# Fitting an antibody to the scorpion neurotoxin LmNaTx45.2

Exposed aromatic and aliphatic side chains pose a chemical problem: a binder must cover their irregular surface without stranding nearby backbone groups away from water. Such a site lies on the LCN-type CS-alpha/beta domain of neurotoxin LmNaTx45.2 from Lychas mucronatus.

Target sequence: KNGFALDHYGKPWECNLFNVFGPYCNNQCTENKARKGYCCTFTCYCFDLPDDAKILEIGDSRKNYCD

Starting antibody Fv: VH: EVQLVQSGAEVKKPGSSVKVSCKASGGTFRNSYISWVRQAPGQGLEWMGGIFVLFGTANYAQKFQGRVTITADESTSTAYMELSSLRSEDTAVYYCARQGLGPPEDSKASWGQGTLVTVSS VL: NFMLTQPHSVSESPGKTVTISCTRSSGSIDDNDVYWYQQRPGSAPTTVIYRDDERPSGVPDRFSGSIDSSSNSASLTISGLKTEDEADYYCQSYDSSLGVYVFGGGTKLTVL

A model of the two together, with the target as the first chain:
């Protein structure tokens, strides 16, 4: 499944002005067993997370934009 | 496809200022990083600065710090670059370039057509 | 602040393969994505590679990008060279410590 993956505190990984164009989000996503990820609207978006991974479960227009 | 259209060529005297515009269409202007890059005759590309439109936060190359101001107007989808205290070595083509902050394909740069600024007495 | 170093010029015959290097002077080439731009005489640059190795739609698959962490460099490889590939090529990355873009000096490709 795809989505904004959550850390163990229930918060998504956020990118910033200094790492938006770097590998930060890809690294966070792959360390959490996703295939890849990127910084989308300053939040890390992950592709192909495990089915049991925690993600933001809201009907967020950013999810449609980022996927 | 995002398109960037820049203002026309300008001839300026030393000591004056120039303000070049860059109007975007076909994309989400708010989710953009807009760079300004110049190219003197026969020279390579030189990054001057850029702006994260959403935050209005601009960063500048050290060489231009204090002489360049980059702004964005969301209501007109237009970015601006103003260079002050012009010298003859500022004669160049000035480009704007946009990188989107959304899906990865949007991060490829779209370039404006360039604006020739000639500084001569 | 780091520099990106490219050869000043490269040349090769039509149908052959050329590789243009882009070496980062300090810090790791892996810290930020590398972009490649093509600029033909009298024209604005266009993107041929983004995010290290991705091709925009419309860019021929004979263009490819790669990263070599051991040499701290990026490379643009153009196979099956055509005369239309004759242009200047620039690599670009981002210095996240200073919040600035860094461009390579550019490489003039001549197709003999």
């Amino acid at each position: 499944k795809n989505g904004f993956a959550l850390d163990h505190y229930g918060k998504p990984w956020e990118c910033n002005l200094f790492n938006v164009f770097g590998p930060y989000c890809n690294n966070q996503c792959t360390e959490n067993k996703a295939r890849k990820g990127y910084c989308c609207t300053f939040t890390c978006y992950c592709f192909d997370l495990p089915d049991d991974a925690k993600i933001l479960e809201i009907g967020d227009s950013r999810k449609n934009y980022c996927d | 496809e995002v398109q960037l259209v820049q203002s026309g060529a300008e001839v300026k005297k030393p000591g004056s200022s120039v303000k070049v515009s860059c109007k975007a269409s076909g994309g989400t202007f708010r989710n953009s990083y807009i760079s300004w890059v110049r190219q003197a005759p026969g020279q390579g590309l030189e990054w001057m600065g850029g702006i994260f439109v959403l935050f209005g936060t601009a960063n500048y190359a050290q060489k231009f710090q204090g002489r360049v101001t980059i702004t964005a107007d969301e209501s007109t989808s237009t970015a601006y670059m103003e260079l002050s205290s012009l010298r003859s070595e500022d004669t160049a083509v000035y480009y704007c370039a946009r990188q989107g902050l959304g899906p990865p394909e949007d991060s490829k740069a779209s370039w404006g057509q360039g604006t020739l600024v000639t500084v001569s007495s | 602040n780091f520099m990106l170093t490219q050869p000043h010029s490269v040349s090769e015959s039509p149908g052959k393969t050329v590789t243009i290097s882009c070496t980062r002077s300090s810090g790791s080439i892996d810290d930020n994505d590398v972009y490649w731009y093509q600029q033909r005489p009298g024209s604005a640059p266009t993107t041929v590679i983004y995010r290290d190795d991705e091709r925009p739609s419309g860019v021929p698959d004979r263009f490819s990008g790669s990263i070599d962490s051991s040499s701290n460099s990026a490379s643009l490889t153009i196979s099956g060279l055509k005369t239309e590939d004759e242009a200047d090529y620039y690599c670009q990355s981002y210095d996240s410590s200073l919040g600035v873009y860094v461009f390579g000096g550019g490489t003039k490709l001549t197709v003999l």

All structures and binding effects here were computed predictions, not measurements. Antibody residues carry H: or L: for the heavy or light chain, target residues have no prefix, and numbering is sequential along each chain. Each design was made from the template, meaning the best design up to that point.

## The loops around F18, F21 and P23

Design 1 combined H:Y33->M, L:D31->S and L:S96->M, and predicted recognition of the target was about the same. Originally, H:Y33 lay against F21, L:S96 rested on F18, and L:D31 grazed G22 and P23. The variant could not be placed reliably, so contacts offered no explanation. The template stayed.

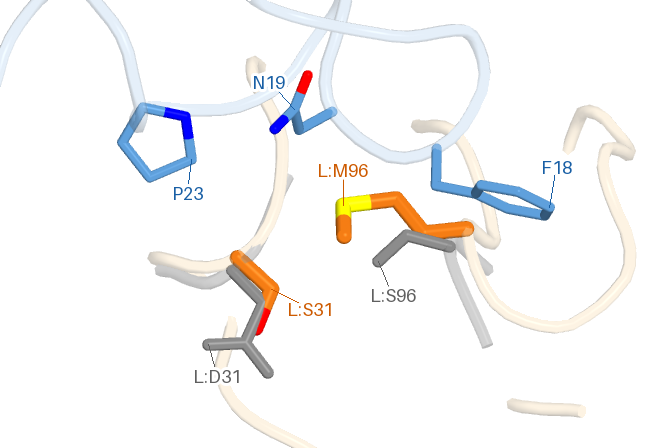
L:S96->M and L:D31->S near F18, N19 and P23, with old side chains gray, new ones orange and target residues blue. Only one of the repeated predictions is pictured each time, with dashes for its possible hydrogen bonds; the discussion ignores those that don't recur across predictions.

As a result of H:L54->I, H:D106->E and L:D33->Y in design 2, predicted affinity increased greatly. L:Y33 kept the aspartate's backbone hydrogen bond with F21 and added packing across F21, G22 and P23. H:I54 drew back from F42, H:E106 remained at the fringe of Y65, and H:T57 left L17. Replacing a charge with a ring beside this nonpolar stretch plausibly helped, although no mutation was tested alone. All three entered the template.

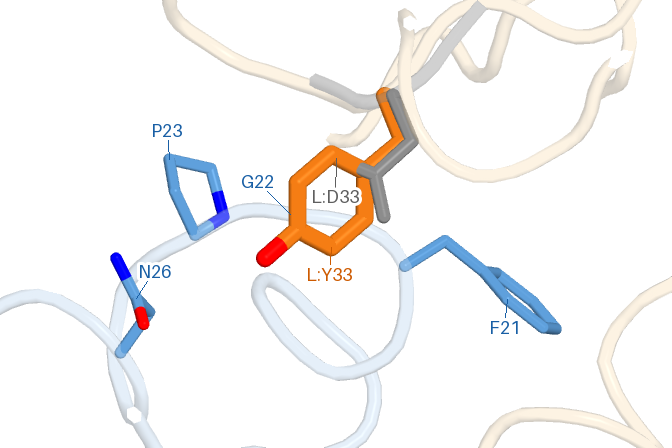
L:D33->Y with target residues F21, G22, P23 and N26.

## CDR-L3 and the Y65 edge

Design 3 carried H:T28->I, H:F55->L and L:Y94->F, and the prediction flagged little change in affinity. H:I28 leaned more fully on Y65, while H:L55 still reached L17 and F42. L:F94 stayed on F21 but lost the hydrogen bond to the L17 backbone, and L:S96 slipped off F18. Gains and losses may have been small or offsetting. None of the mutations was kept.

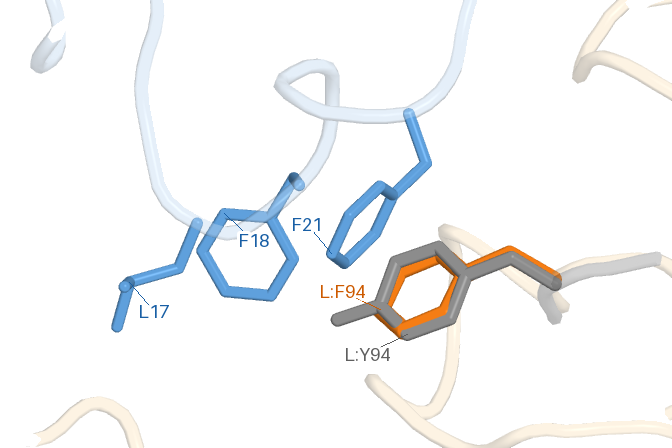
L:Y94->F with target residues L17, F18 and F21.

In design 4, the single L:Y94->F variant, modelled recognition was intact. Again the ring stayed on F21, while the bond to L17 and the contact between L:S96 and F18 disappeared. The hydroxyl therefore seemed dispensable, perhaps because an interface hydrogen bond often just replaces one to water. The template was unchanged.

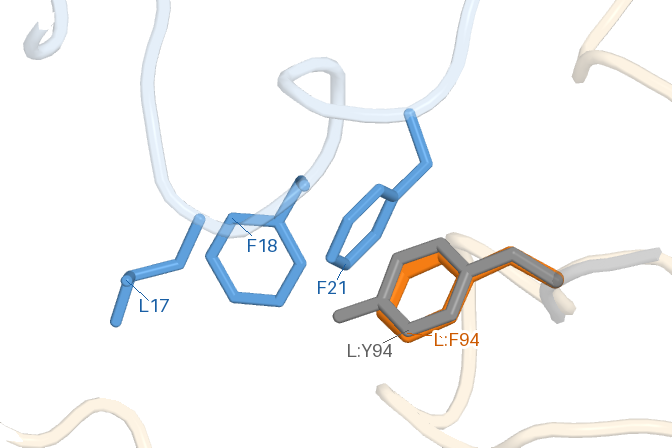
The single mutation L:Y94->F beside L17, F18 and F21.

With H:N31->E, L:N32->R and L:Y94->T in design 5, predicted affinity decreased sharply. H:E31 touched Y65 without the former hydrogen bond, L:R32 turned a glancing contact into a bond with the F18 backbone, and L:T94 kept F21 but lost the L17 bond. Despite new peripheral contacts, H:F52 left F42, H:F55 left L17 and H:L101 left F21. That loosened hydrophobic packing could explain the drop, but no single mutation could be blamed. The design was discarded.

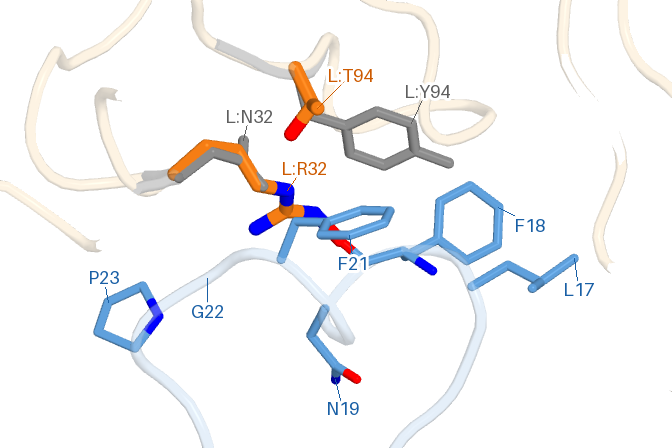
L:N32->R and L:Y94->T near L17, F18, F21 and P23.

Design 6 paired H:P103->R with L:Y94->F and was flagged for a large predicted affinity loss. Arginine kept the proline's contact with Y65 and added hydrogen bonds to the backbones of N64 and Y65. L:F94 lacked the L17 bond but reached F18 as L:S96 withdrew. H:T57 regained L17, while H:F52 lost F42. Because L:Y94->F alone had been neutral, arginine was the likely cause, possibly through its charge or the loss of proline's rigidity. Neither mutation was retained.

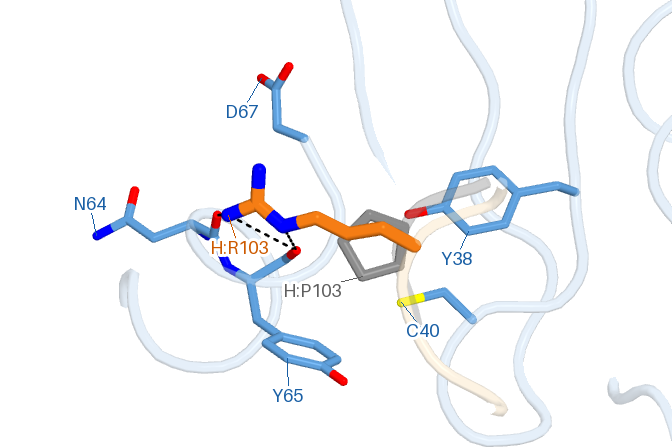
H:P103->R with target residues Y38, N64, Y65 and D67.

In design 7, the L:Y94->F and L:G99->L variant, predicted recognition was better. Glycine had made no consistent target contact, whereas L:L99 settled against L17 and F18. L:F94 again held F21 without bonding to L17. Comparison with design 4 pointed to the leucine, which probably covered nonpolar surface that glycine could not reach. Both mutations joined the template.

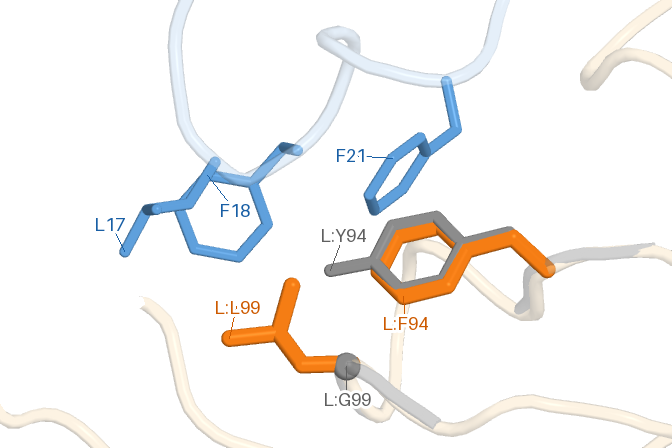
L:Y94->F and L:G99->L beside L17, F18 and F21.

As a result of L:D30->F and L:S96->W in design 8, computed affinity fell steeply. L:D30 had only skimmed P23, and L:S96 had sat against F18. Tryptophan may have been too bulky there, but without a trustworthy structure or separate variants the cause remained open. The pair was dropped.

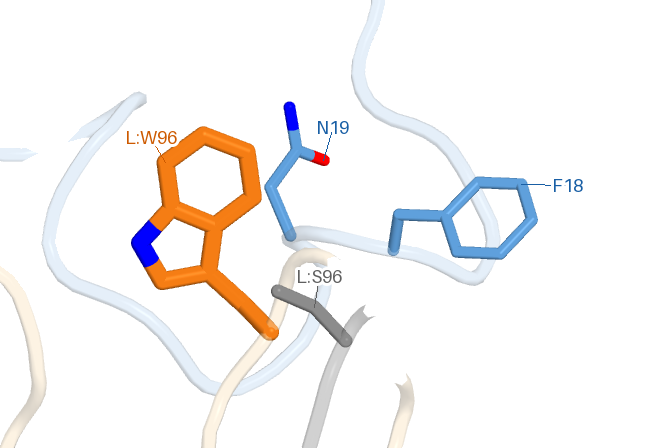
L:S96->W with target residues F18 and N19.

## The surfaces facing F21 and F42

Design 9, H:Q99->R, was flagged as having little predicted effect on affinity. Arginine pressed against F21, which glutamine had only brushed, but L:Y33 and L:Y101 lost their packing on that ring and L:L99 lost L17. The new contact apparently came at the expense of existing ones, and the template stood.

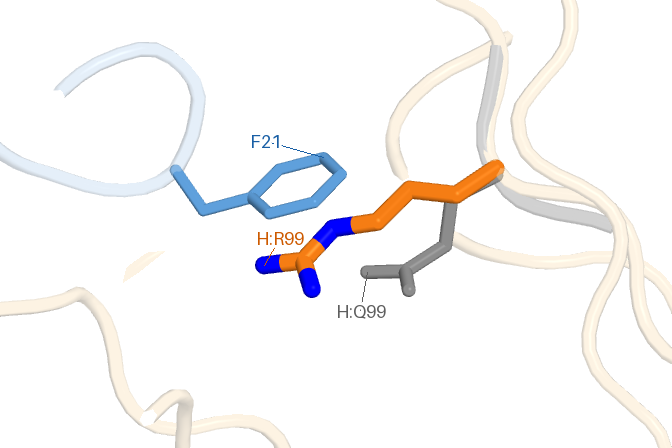
H:Q99->R beside target residue F21.

In design 10, the H:F55->L variant, predicted recognition was slightly poorer. Phenylalanine had spanned L17 and F42, whereas the smaller leucine reached only L17. New packing by H:T28 and H:N31 on Y65 seemingly did not quite compensate. Leucine had kept F42 in design 3, which may be why no penalty appeared there. H:F55 was retained.

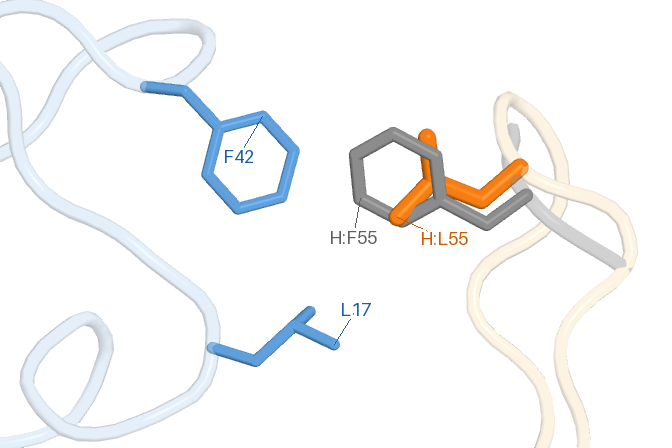
H:F55->L with target residues L17 and F42.

With H:F52->W and L:D31->M in design 11, expected affinity held. Tryptophan covered L17, V20, F21 and F42 just as phenylalanine had, methionine stayed at the margin of G22 and P23, and H:Q99 came to rest on F21. The larger ring seemed tolerated but offered no evident advantage, so the template remained.

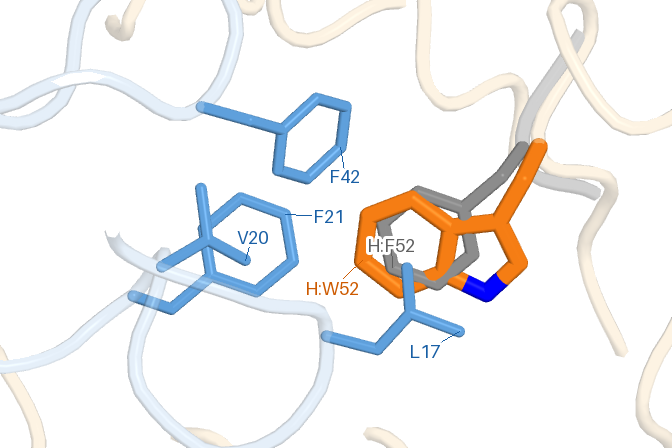
H:F52->W among L17, V20, F21 and F42.

Design 12, L:Y101->F, was flagged for a predicted affinity gain. Both rings lay against F21, and elsewhere the H:G102 backbone gained a hydrogen bond to Y38. Removing the hydroxyl may have spared the cost of burying a polar group or let CDR-H3 settle differently, though the local contact alone did not explain the gain. This became the template.

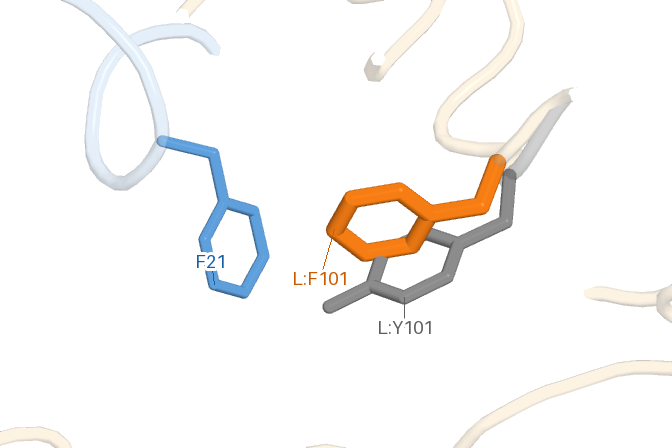
L:Y101->F beside target residue F21.

In design 13, the H:Q99->W variant, modelled recognition was far poorer. Tryptophan made fuller contact with F21, but H:L101 lost that ring and H:F52 lost V20 and F42. Meanwhile, H:P103 gained Y38 and H:P104 gained K36 and F47. Flexible arginine had been tolerated here, so the rigid indole may have pushed the interface out of register. Glutamine stayed.

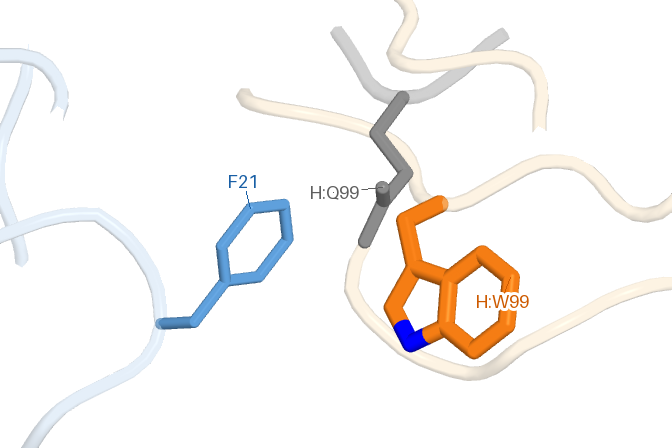
H:Q99->W beside target residue F21.

## Heavy-chain aromatics and the CDR-L1 rim

As a result of H:Y33->F, H:F55->L and L:D30->G in design 14, predicted affinity decreased. H:F33 still met F21, and L:G30 remained marginal to P23. However, H:L55, H:F52 and H:L101 all lost F42, and the bond from H:G102 to Y38 broke, while contacts formed with Y65, F47 and G37. Uncovering F42 was a plausible cause, echoing design 10, although each mutation's share was unclear. All were set aside.

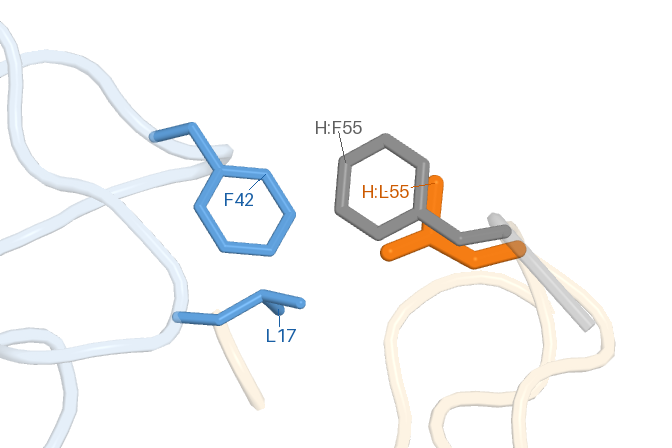
H:F55->L in design 14, with L17 and F42.

Design 15, L:D31->W, was flagged as leaving predicted affinity about the same. Like aspartate, tryptophan scarcely reached G22 and P23, suggesting that it had little surface to cover from this position. It was not adopted.

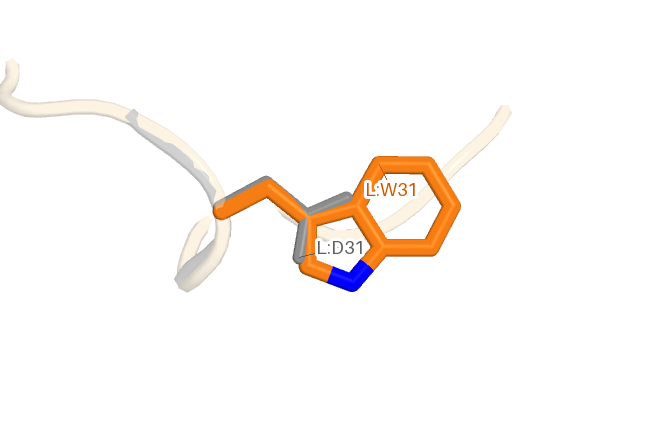
L:D31->W, with no target residue close enough to be drawn.

## The whole interface

Design 12 was the best overall, with a confidently modelled interface and far better predicted binding than the start. It carried H:L54->I, H:D106->E, L:D33->Y, L:Y94->F, L:G99->L and L:Y101->F.

Final sequence: VH: EVQLVQSGAEVKKPGSSVKVSCKASGGTFRNSYISWVRQAPGQGLEWMGGIFVIFGTANYAQKFQGRVTITADESTSTAYMELSSLRSEDTAVYYCARQGLGPPEESKASWGQGTLVTVSS VL: NFMLTQPHSVSESPGKTVTISCTRSSGSIDDNYVYWYQQRPGSAPTTVIYRDDERPSGVPDRFSGSIDSSSNSASLTISGLKTEDEADYYCQSFDSSLLVFVFGGGTKLTVL

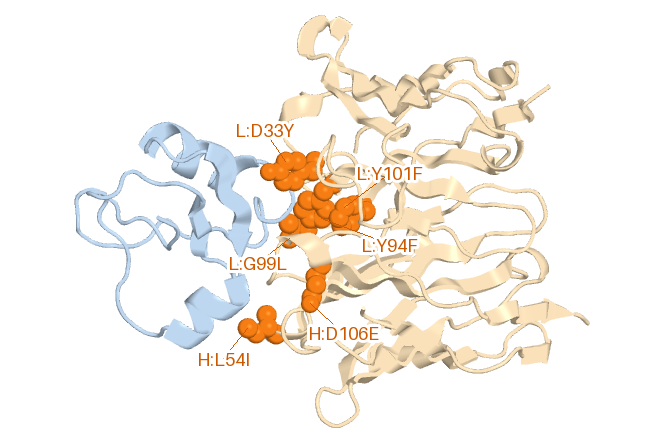
The final complex, with the target pale blue, the antibody pale orange and side chains that differ from the start as orange spheres.

The predictions favored an aromatic enclosure for F21, built from H:Y33, H:F52, L:Y33, L:F94 and L:F101. The hydroxyl was optional at L:94 and better absent at L:101. They also favored leucine at L:99 against L17 and F18, and hydrophobic cover for F42 from H:F52, H:F55 and H:L101. In the preferred design, the CDR-H3 backbone bonded to T41 and Y38, H:P103 and H:P104 rested on Y65 and Y38, and H:N31 bonded to Y65.

They disfavored tryptophan at H:99, probably arginine at H:103 and, mildly, leucine at H:55. Threonine at L:94 and tryptophan at L:96 were suspect only as parts of combinations, and extra bulk at L:31 brought no evident benefit. New contacts at the edges did not appear to repay lost packing around F21 and F42.